The starting design was a helical minibinder of 65 residues, modelled against an alpha/beta hydrolase family protein from Gammaproteobacteria. Its first two helices and the loop after them lay across a largely helical surface of the target, next to the target's N-terminal segment.

Target sequence: MAADRQFLILPGWQGSGPDHWQSHWQACLPGAERLQVADWHQPDPTDWLQALDQQVSQAEKPLVLIAHSLGCINLVRWAAQASPAQLQKLEAALLVAPADVERTGCPSALLPFAPIPQTPLAFPALVLGSLNDPAASAERVAELAGYWQVEHQILGAVGHINVASGHHRWEEGFYWLYRLLKEADTSVRAA

Starting binder sequence: MKTEREKYLSLVLSSGELEALDAYEDYMEENGYEDWDDEDFDFDAFLDSPEGGEFAELYRAAIAQ

Here is the predicted structure of the unmutated complex.
């Protein structure tokens, strides 16, 4: 089967190492690519935004973005300033465990990504949260999804949905990608 | 090492074959599987089922490359 879409992986702070579910998904999903930024450990919001902007502008297939943590914040910051033509290139976005960079005690390296935009997203998206994510409360995830006018799901007590919480291959997560793509297909047909 | 299930799911997710994903979900529900990563899942039985059989030839052709 030939790929009809381009998956683009958007890691968070410190990147996603080889045991991270995003790395396993990148290896599984044919043709999947990963955002290239200058520094994963000292993230620069201008560099990260420009990197995403360039990748979207160069896309030749509908994009499905798969973001984790700070990568979710980079995505929404980009979306808040993207042109209508760029937004039309996005088929869908899966936002996994968005990092609340406005929370008390947020690491100083992440503060430059504040404030978090409250702009509705102009593409289908699904936000996944956790009851016990130290980076964002379930209430905060629901609040953010409300600002962005997109669906969200709280997956239970699954930590930050990273290596430390046991999310290596995370094959169960393909279910959420399926749900997202099914919703996105319904939106395209209605348009 | 990817399982046959992982190869199937990753290929159909990438190709936009939503009907193949619907068939997988329908089969999971009909046979009482709780999660997409259920360790007891019998992939060969899925491909032989009415739900999965329609996509079996497409899958086999894709992995033969």

At the centre, binder residues Leu9, Leu13, Leu21 and Trp36 covered a hydrophobic patch around the target's Phe174 and Tyr178. Salt bridges flanked it, joining the binder's Arg5, Glu6 and Asp22 to the target's Glu171, Arg169 and Lys182, respectively. All structures and changes in binding came from prediction, not from measurement. Each step was made on the best design so far and compared with it.

The first step, K2I, was predicted to boost binding greatly. Binder Lys2 had touched only the target's Cys28, whereas isoleucine reached Ala27 as well, and binder Glu6 now packed against and hydrogen-bonded to target His24. A branched hydrophobic side chain probably suits these small nonpolar residues better than a flexible, charged one. The mutation was carried forward.

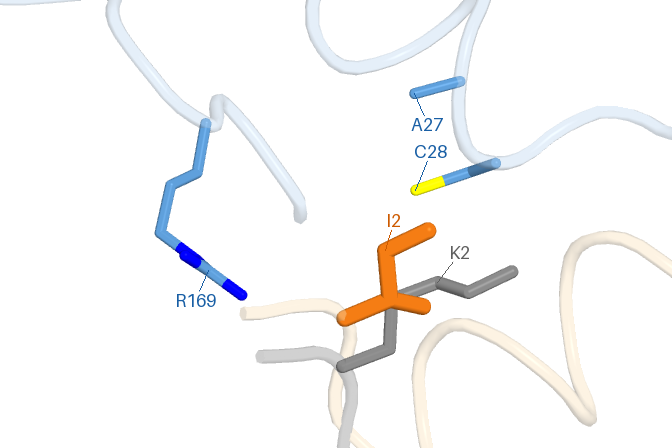
K2I beside target Ala27, Cys28 and Arg169, with the old side chain in gray, the new one in orange and target residues in blue. Only one of the repeated predictions is pictured each time, with dashes for its possible hydrogen bonds; the description keeps to bonds found in a majority of the models.

With L13W/L18K, predicted affinity decreased sharply. Binder Leu13 had nestled among target Leu29, Phe174, Leu177 and Tyr178, and binder Leu18 against target Leu181, Lys182 and Asp185. The variant could not be placed reliably. Tryptophan may be too bulky, and lysine may be repelled by Lys182, but their effects cannot be separated.

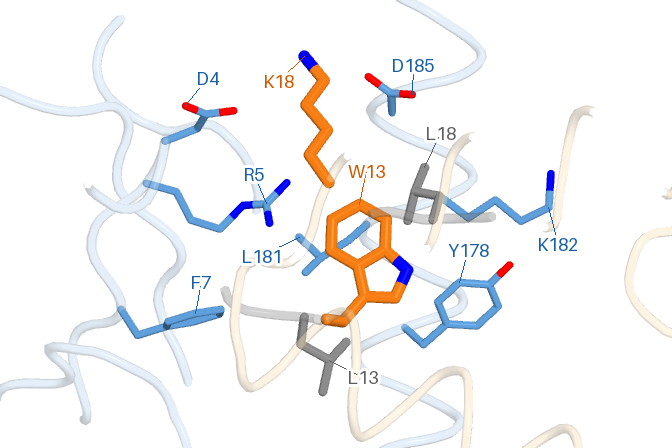
L13W/L18K with target residues including Phe7, Tyr178, Leu181 and Lys182.

S10A was predicted to be neutral and was not retained. Alanine gave up the serine's hydrogen bond to the backbone of target Cys28 but still rested on Cys28 and Leu29, suggesting that the bond contributed little.

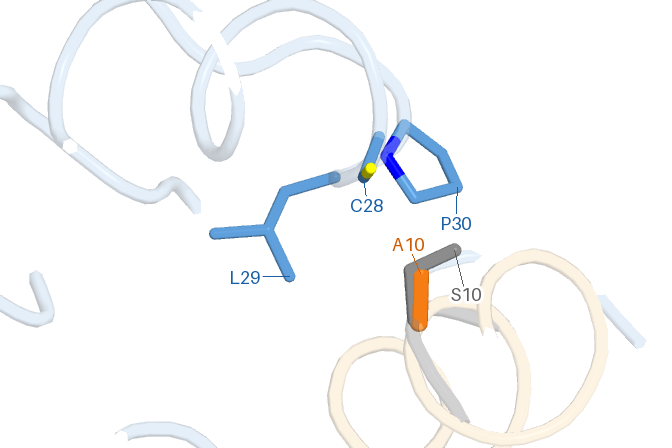
S10A beside target Cys28, Leu29 and Pro30.

L9R ranked far worse. Binder Leu9 had lain against target Phe174, and with arginine no dependable binding arrangement emerged. Burying a charge in this hydrophobic patch is a plausible cause.

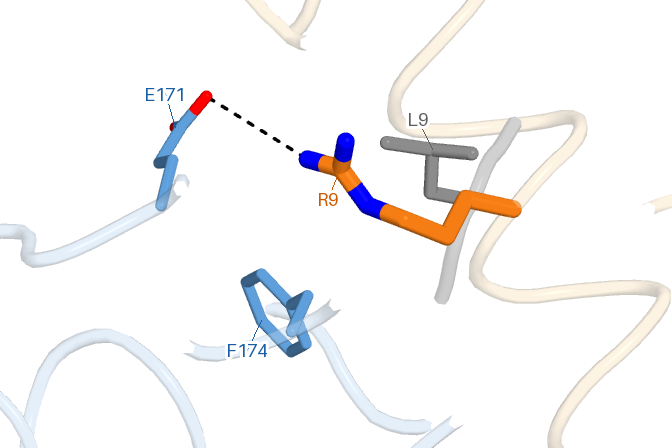
L9R near target Glu171 and Phe174.

The charge reversal E6R was predicted to be strongly deleterious. Although close to the target's acidic Glu171, binder Glu6 had formed a salt bridge with target Arg169 and a hydrogen bond with His24. The variant's position was uncertain, but arginine would presumably turn attraction to Arg169 into repulsion.

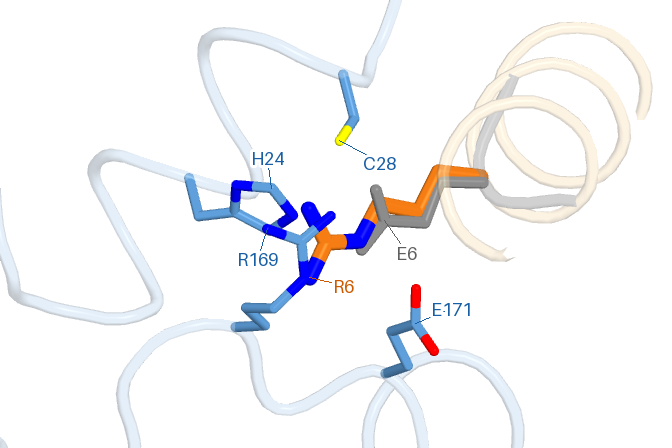
E6R laid onto the earlier design's pose, with target His24, Cys28, Arg169 and Glu171.

L58I, in the binder's fourth helix, left predicted affinity about the same and was set aside. Both isomers touched target Met1, and an added contact between binder Glu17 and that residue brought no evident benefit.

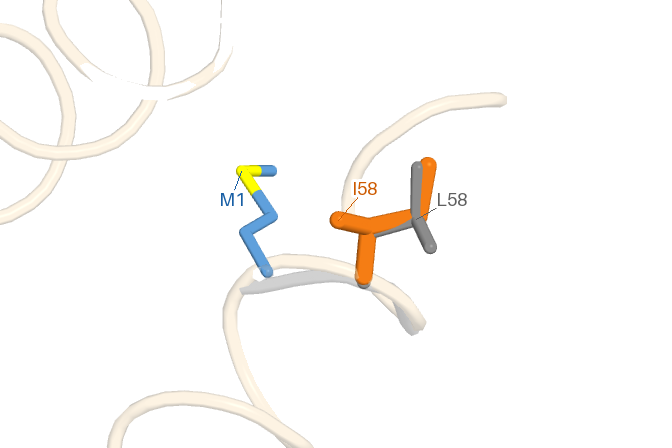
L58I next to target Met1.

W36F was expected to hurt binding. From its loop, binder Trp36 had spanned target Phe174, Tyr175 and Tyr178, but the smaller ring missed Tyr178. Binder Leu18 also lost touch with target Asp185. A new hydrogen bond from binder Glu25 to target Tyr178, and less contact between like charges at binder Asp35, apparently did not repay the lost packing.

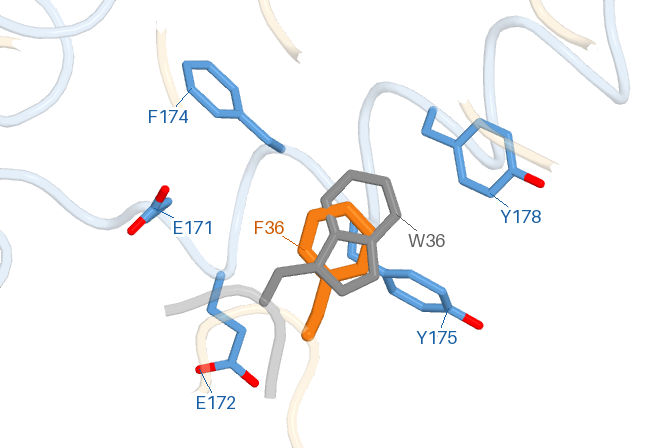
W36F among target Glu171, Glu172, Phe174, Tyr175 and Tyr178.

The next step, S15N/W36Y, was predicted to diminish binding greatly. Binder Ser15 had contacted target Met1, and Trp36 the aromatic patch, but the variant gave no trustworthy complex to compare. Tyrosine may, like phenylalanine, cover too little of the patch, although this step alone could not apportion the loss.

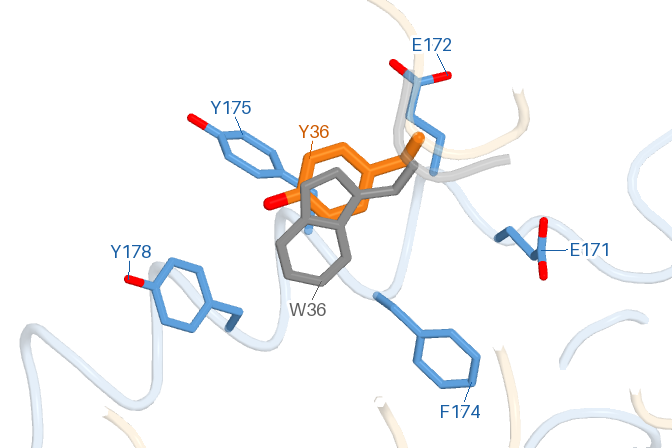
W36Y with target Glu171, Glu172, Phe174, Tyr175 and Tyr178.

For L13A/L58I, predicted affinity fell steeply, and the binder's placement was unresolved. Because L58I alone had been neutral, L13A was the likely cause. Alanine would leave a cavity where leucine had met target Leu29, Phe174, Leu177 and Tyr178.

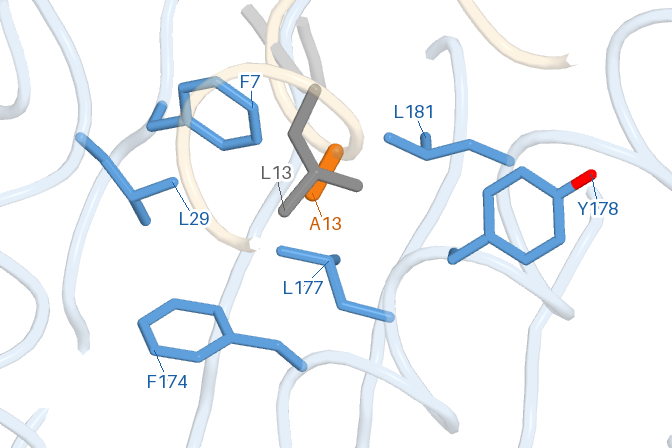
L13A amid target Phe7, Leu29, Phe174, Leu177, Tyr178 and Leu181.

G16S, in the loop between the binder's first two helices, ranked much worse. Glycine had only grazed target Arg5, whereas serine hydrogen-bonded to target Asp4 through both backbone and side chain, and binder Ser15 gained a backbone bond to target Arg5. Packing was lost, however, between binder Glu6 and target His24, and between binder Val12 and target Met1. These contacts do not readily explain so large a decline; the turn may need a backbone shape that favors glycine.

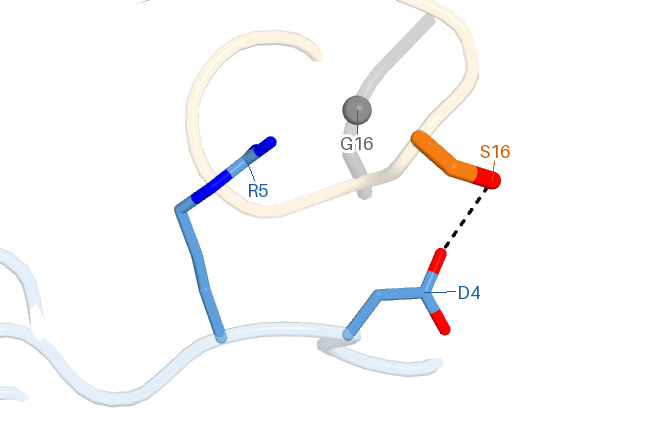
G16S beside target Asp4 and Arg5.

E6N/S14E was expected to hurt binding severely, and no reliable bound structure was obtained. Asparagine could not preserve binder Glu6's salt bridge to target Arg169. Binder Ser14 had touched target Pro30 and shared a backbone hydrogen bond with Asp4, whose charge might repel a glutamate. Either mutation could have been responsible.

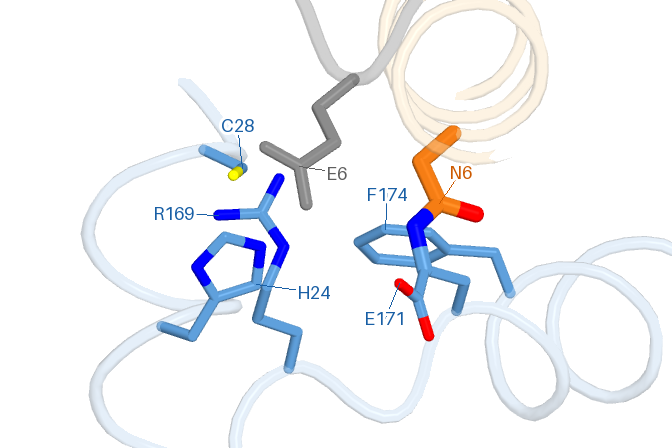
E6N near target His24, Cys28, Arg169, Glu171 and Phe174.

I2L was predicted to be deleterious. Leucine kept the contact with target Cys28 but missed Ala27, and binder Glu6 no longer packed against target His24. Lysine had lacked the same contacts, which suggests that isoleucine's shape mattered beyond its hydrophobicity.

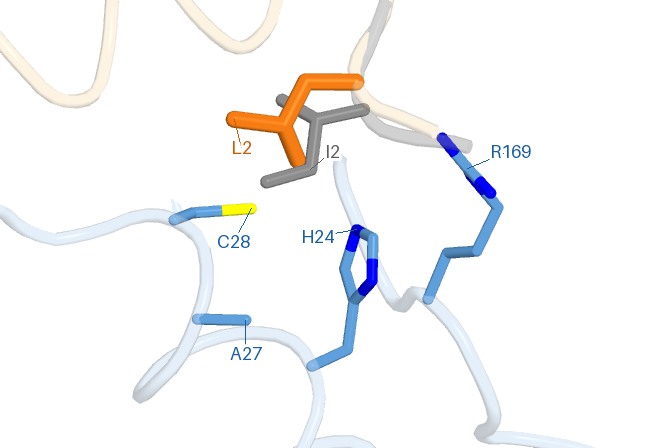
I2L with target His24, Ala27, Cys28 and Arg169.

The pair I2L/S15N brought a large decrease in predicted affinity. The losses seen with I2L recurred. Binder Asn15 stayed against target Met1 and added a hydrogen bond to the backbone of Ala3, while binder Val12 lost its contact with that methionine. Since I2L alone had cost less, asparagine probably added to the penalty despite its new bond.

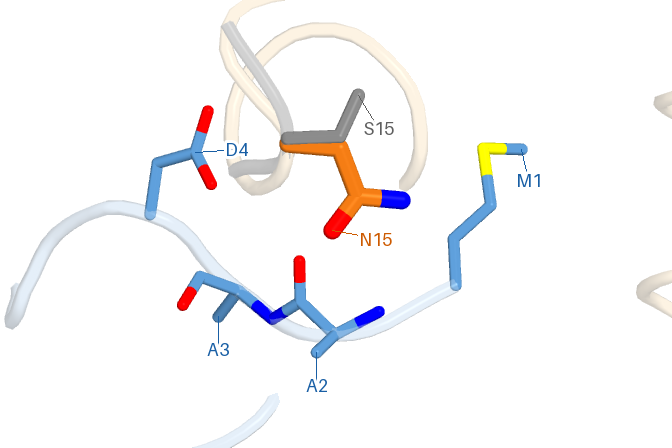
S15N beside target Met1, Ala2, Ala3 and Asp4.

D35S was predicted to be beneficial. Asp35, in a binder loop, had sat close to the target's Glu172, whereas serine was uncharged and scarcely reached it. Relief of electrostatic repulsion is the simplest explanation, as no new interaction appeared. D35S joined K2I in the best design so far.

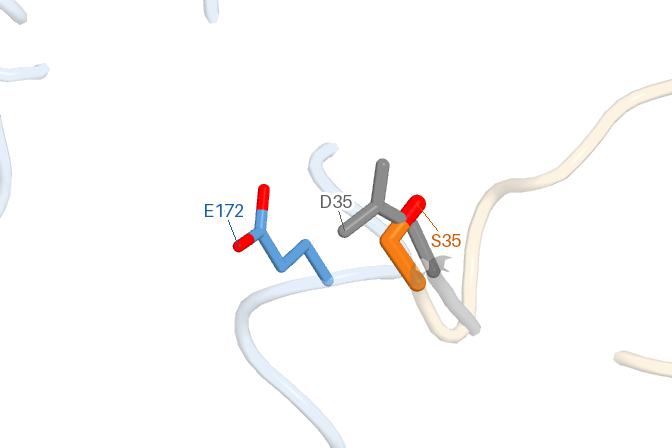
D35S next to target Glu172.

L21V, in the binder's second helix, ranked worse. Valine still touched target Tyr178, but binder Leu13 lost contact with target Leu177. The longer leucine may therefore support the neighboring packing as well as its own.

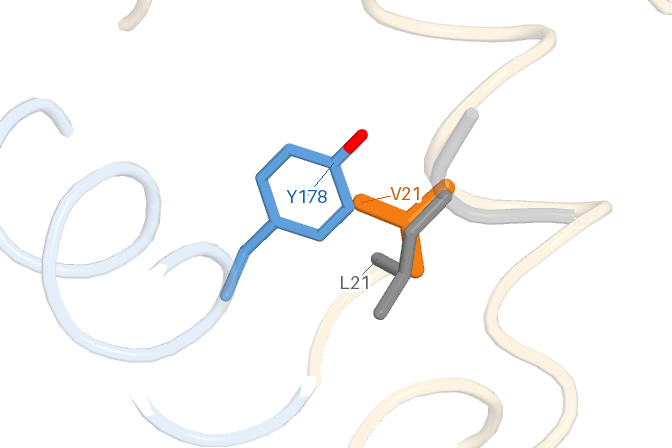
L21V against target Tyr178.

With S10A/V12A, predicted affinity increased, and both mutations were kept. Binder Ala10 again rested on target Cys28 and Leu29 without serine's hydrogen bond, and binder Asp22 gained packing against target Tyr178. At this stage neither valine nor alanine at position 12 contacted the target consistently. S10A had been neutral in an earlier background, which points to V12A or the combination. The contacts explain little here, though alanine may stabilize the first helix.

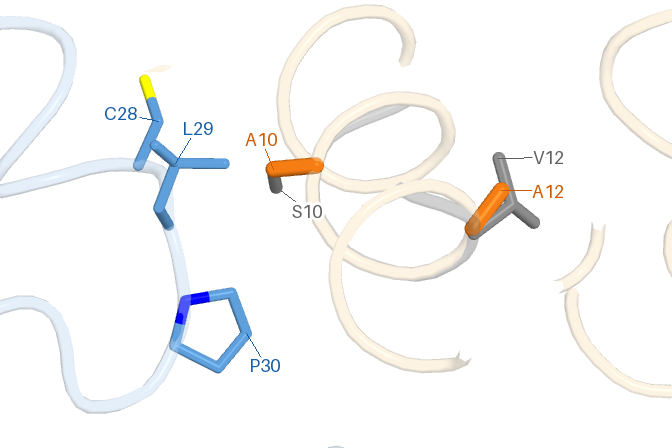
S10A/V12A with target Cys28, Leu29 and Pro30.

The best design overall was thus K2I/S10A/V12A/D35S. It ranked far better than the starting design, and its interface was predicted with confidence.

Final binder sequence: MITEREKYLALALSSGELEALDAYEDYMEENGYESWDDEDFDFDAFLDSPEGGEFAELYRAAIAQ

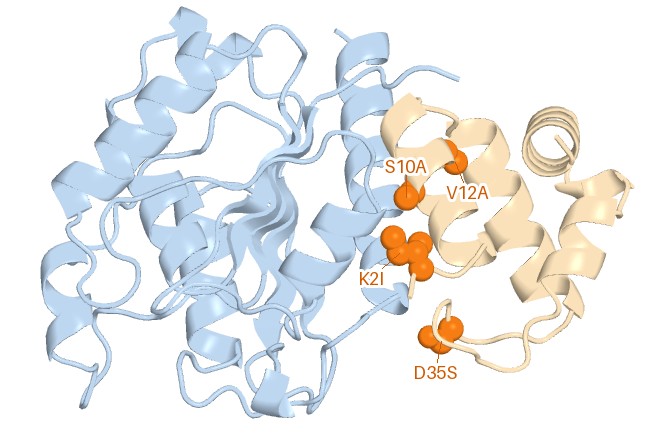
The whole final complex, with the target in pale blue, the binder in pale orange and side chains that differ from the start as orange spheres.

Taken together, the predictions favor a binder that covers the target's Phe174 and Tyr178 patch with closely fitted hydrophobic side chains: leucine at positions 9, 13 and 21, and tryptophan at 36. Binder Leu18 extends this surface toward target Leu181, although it was never varied alone. At the rim, they favor isoleucine at position 2 against target Ala27 and Cys28, glutamate at 6 facing target His24 and Arg169, and an uncharged serine at 35 beside target Glu172. Alanines at binder positions 10 and 12 are favored together, and binder Ser15 and Gly16 appear best left unchanged. The predictions disfavor shrinking the central side chains, introducing charge among them, or placing a positive charge opposite target Arg169. Extra hydrogen bonds to the target's N-terminal segment did not raise predicted affinity in the variants that made them.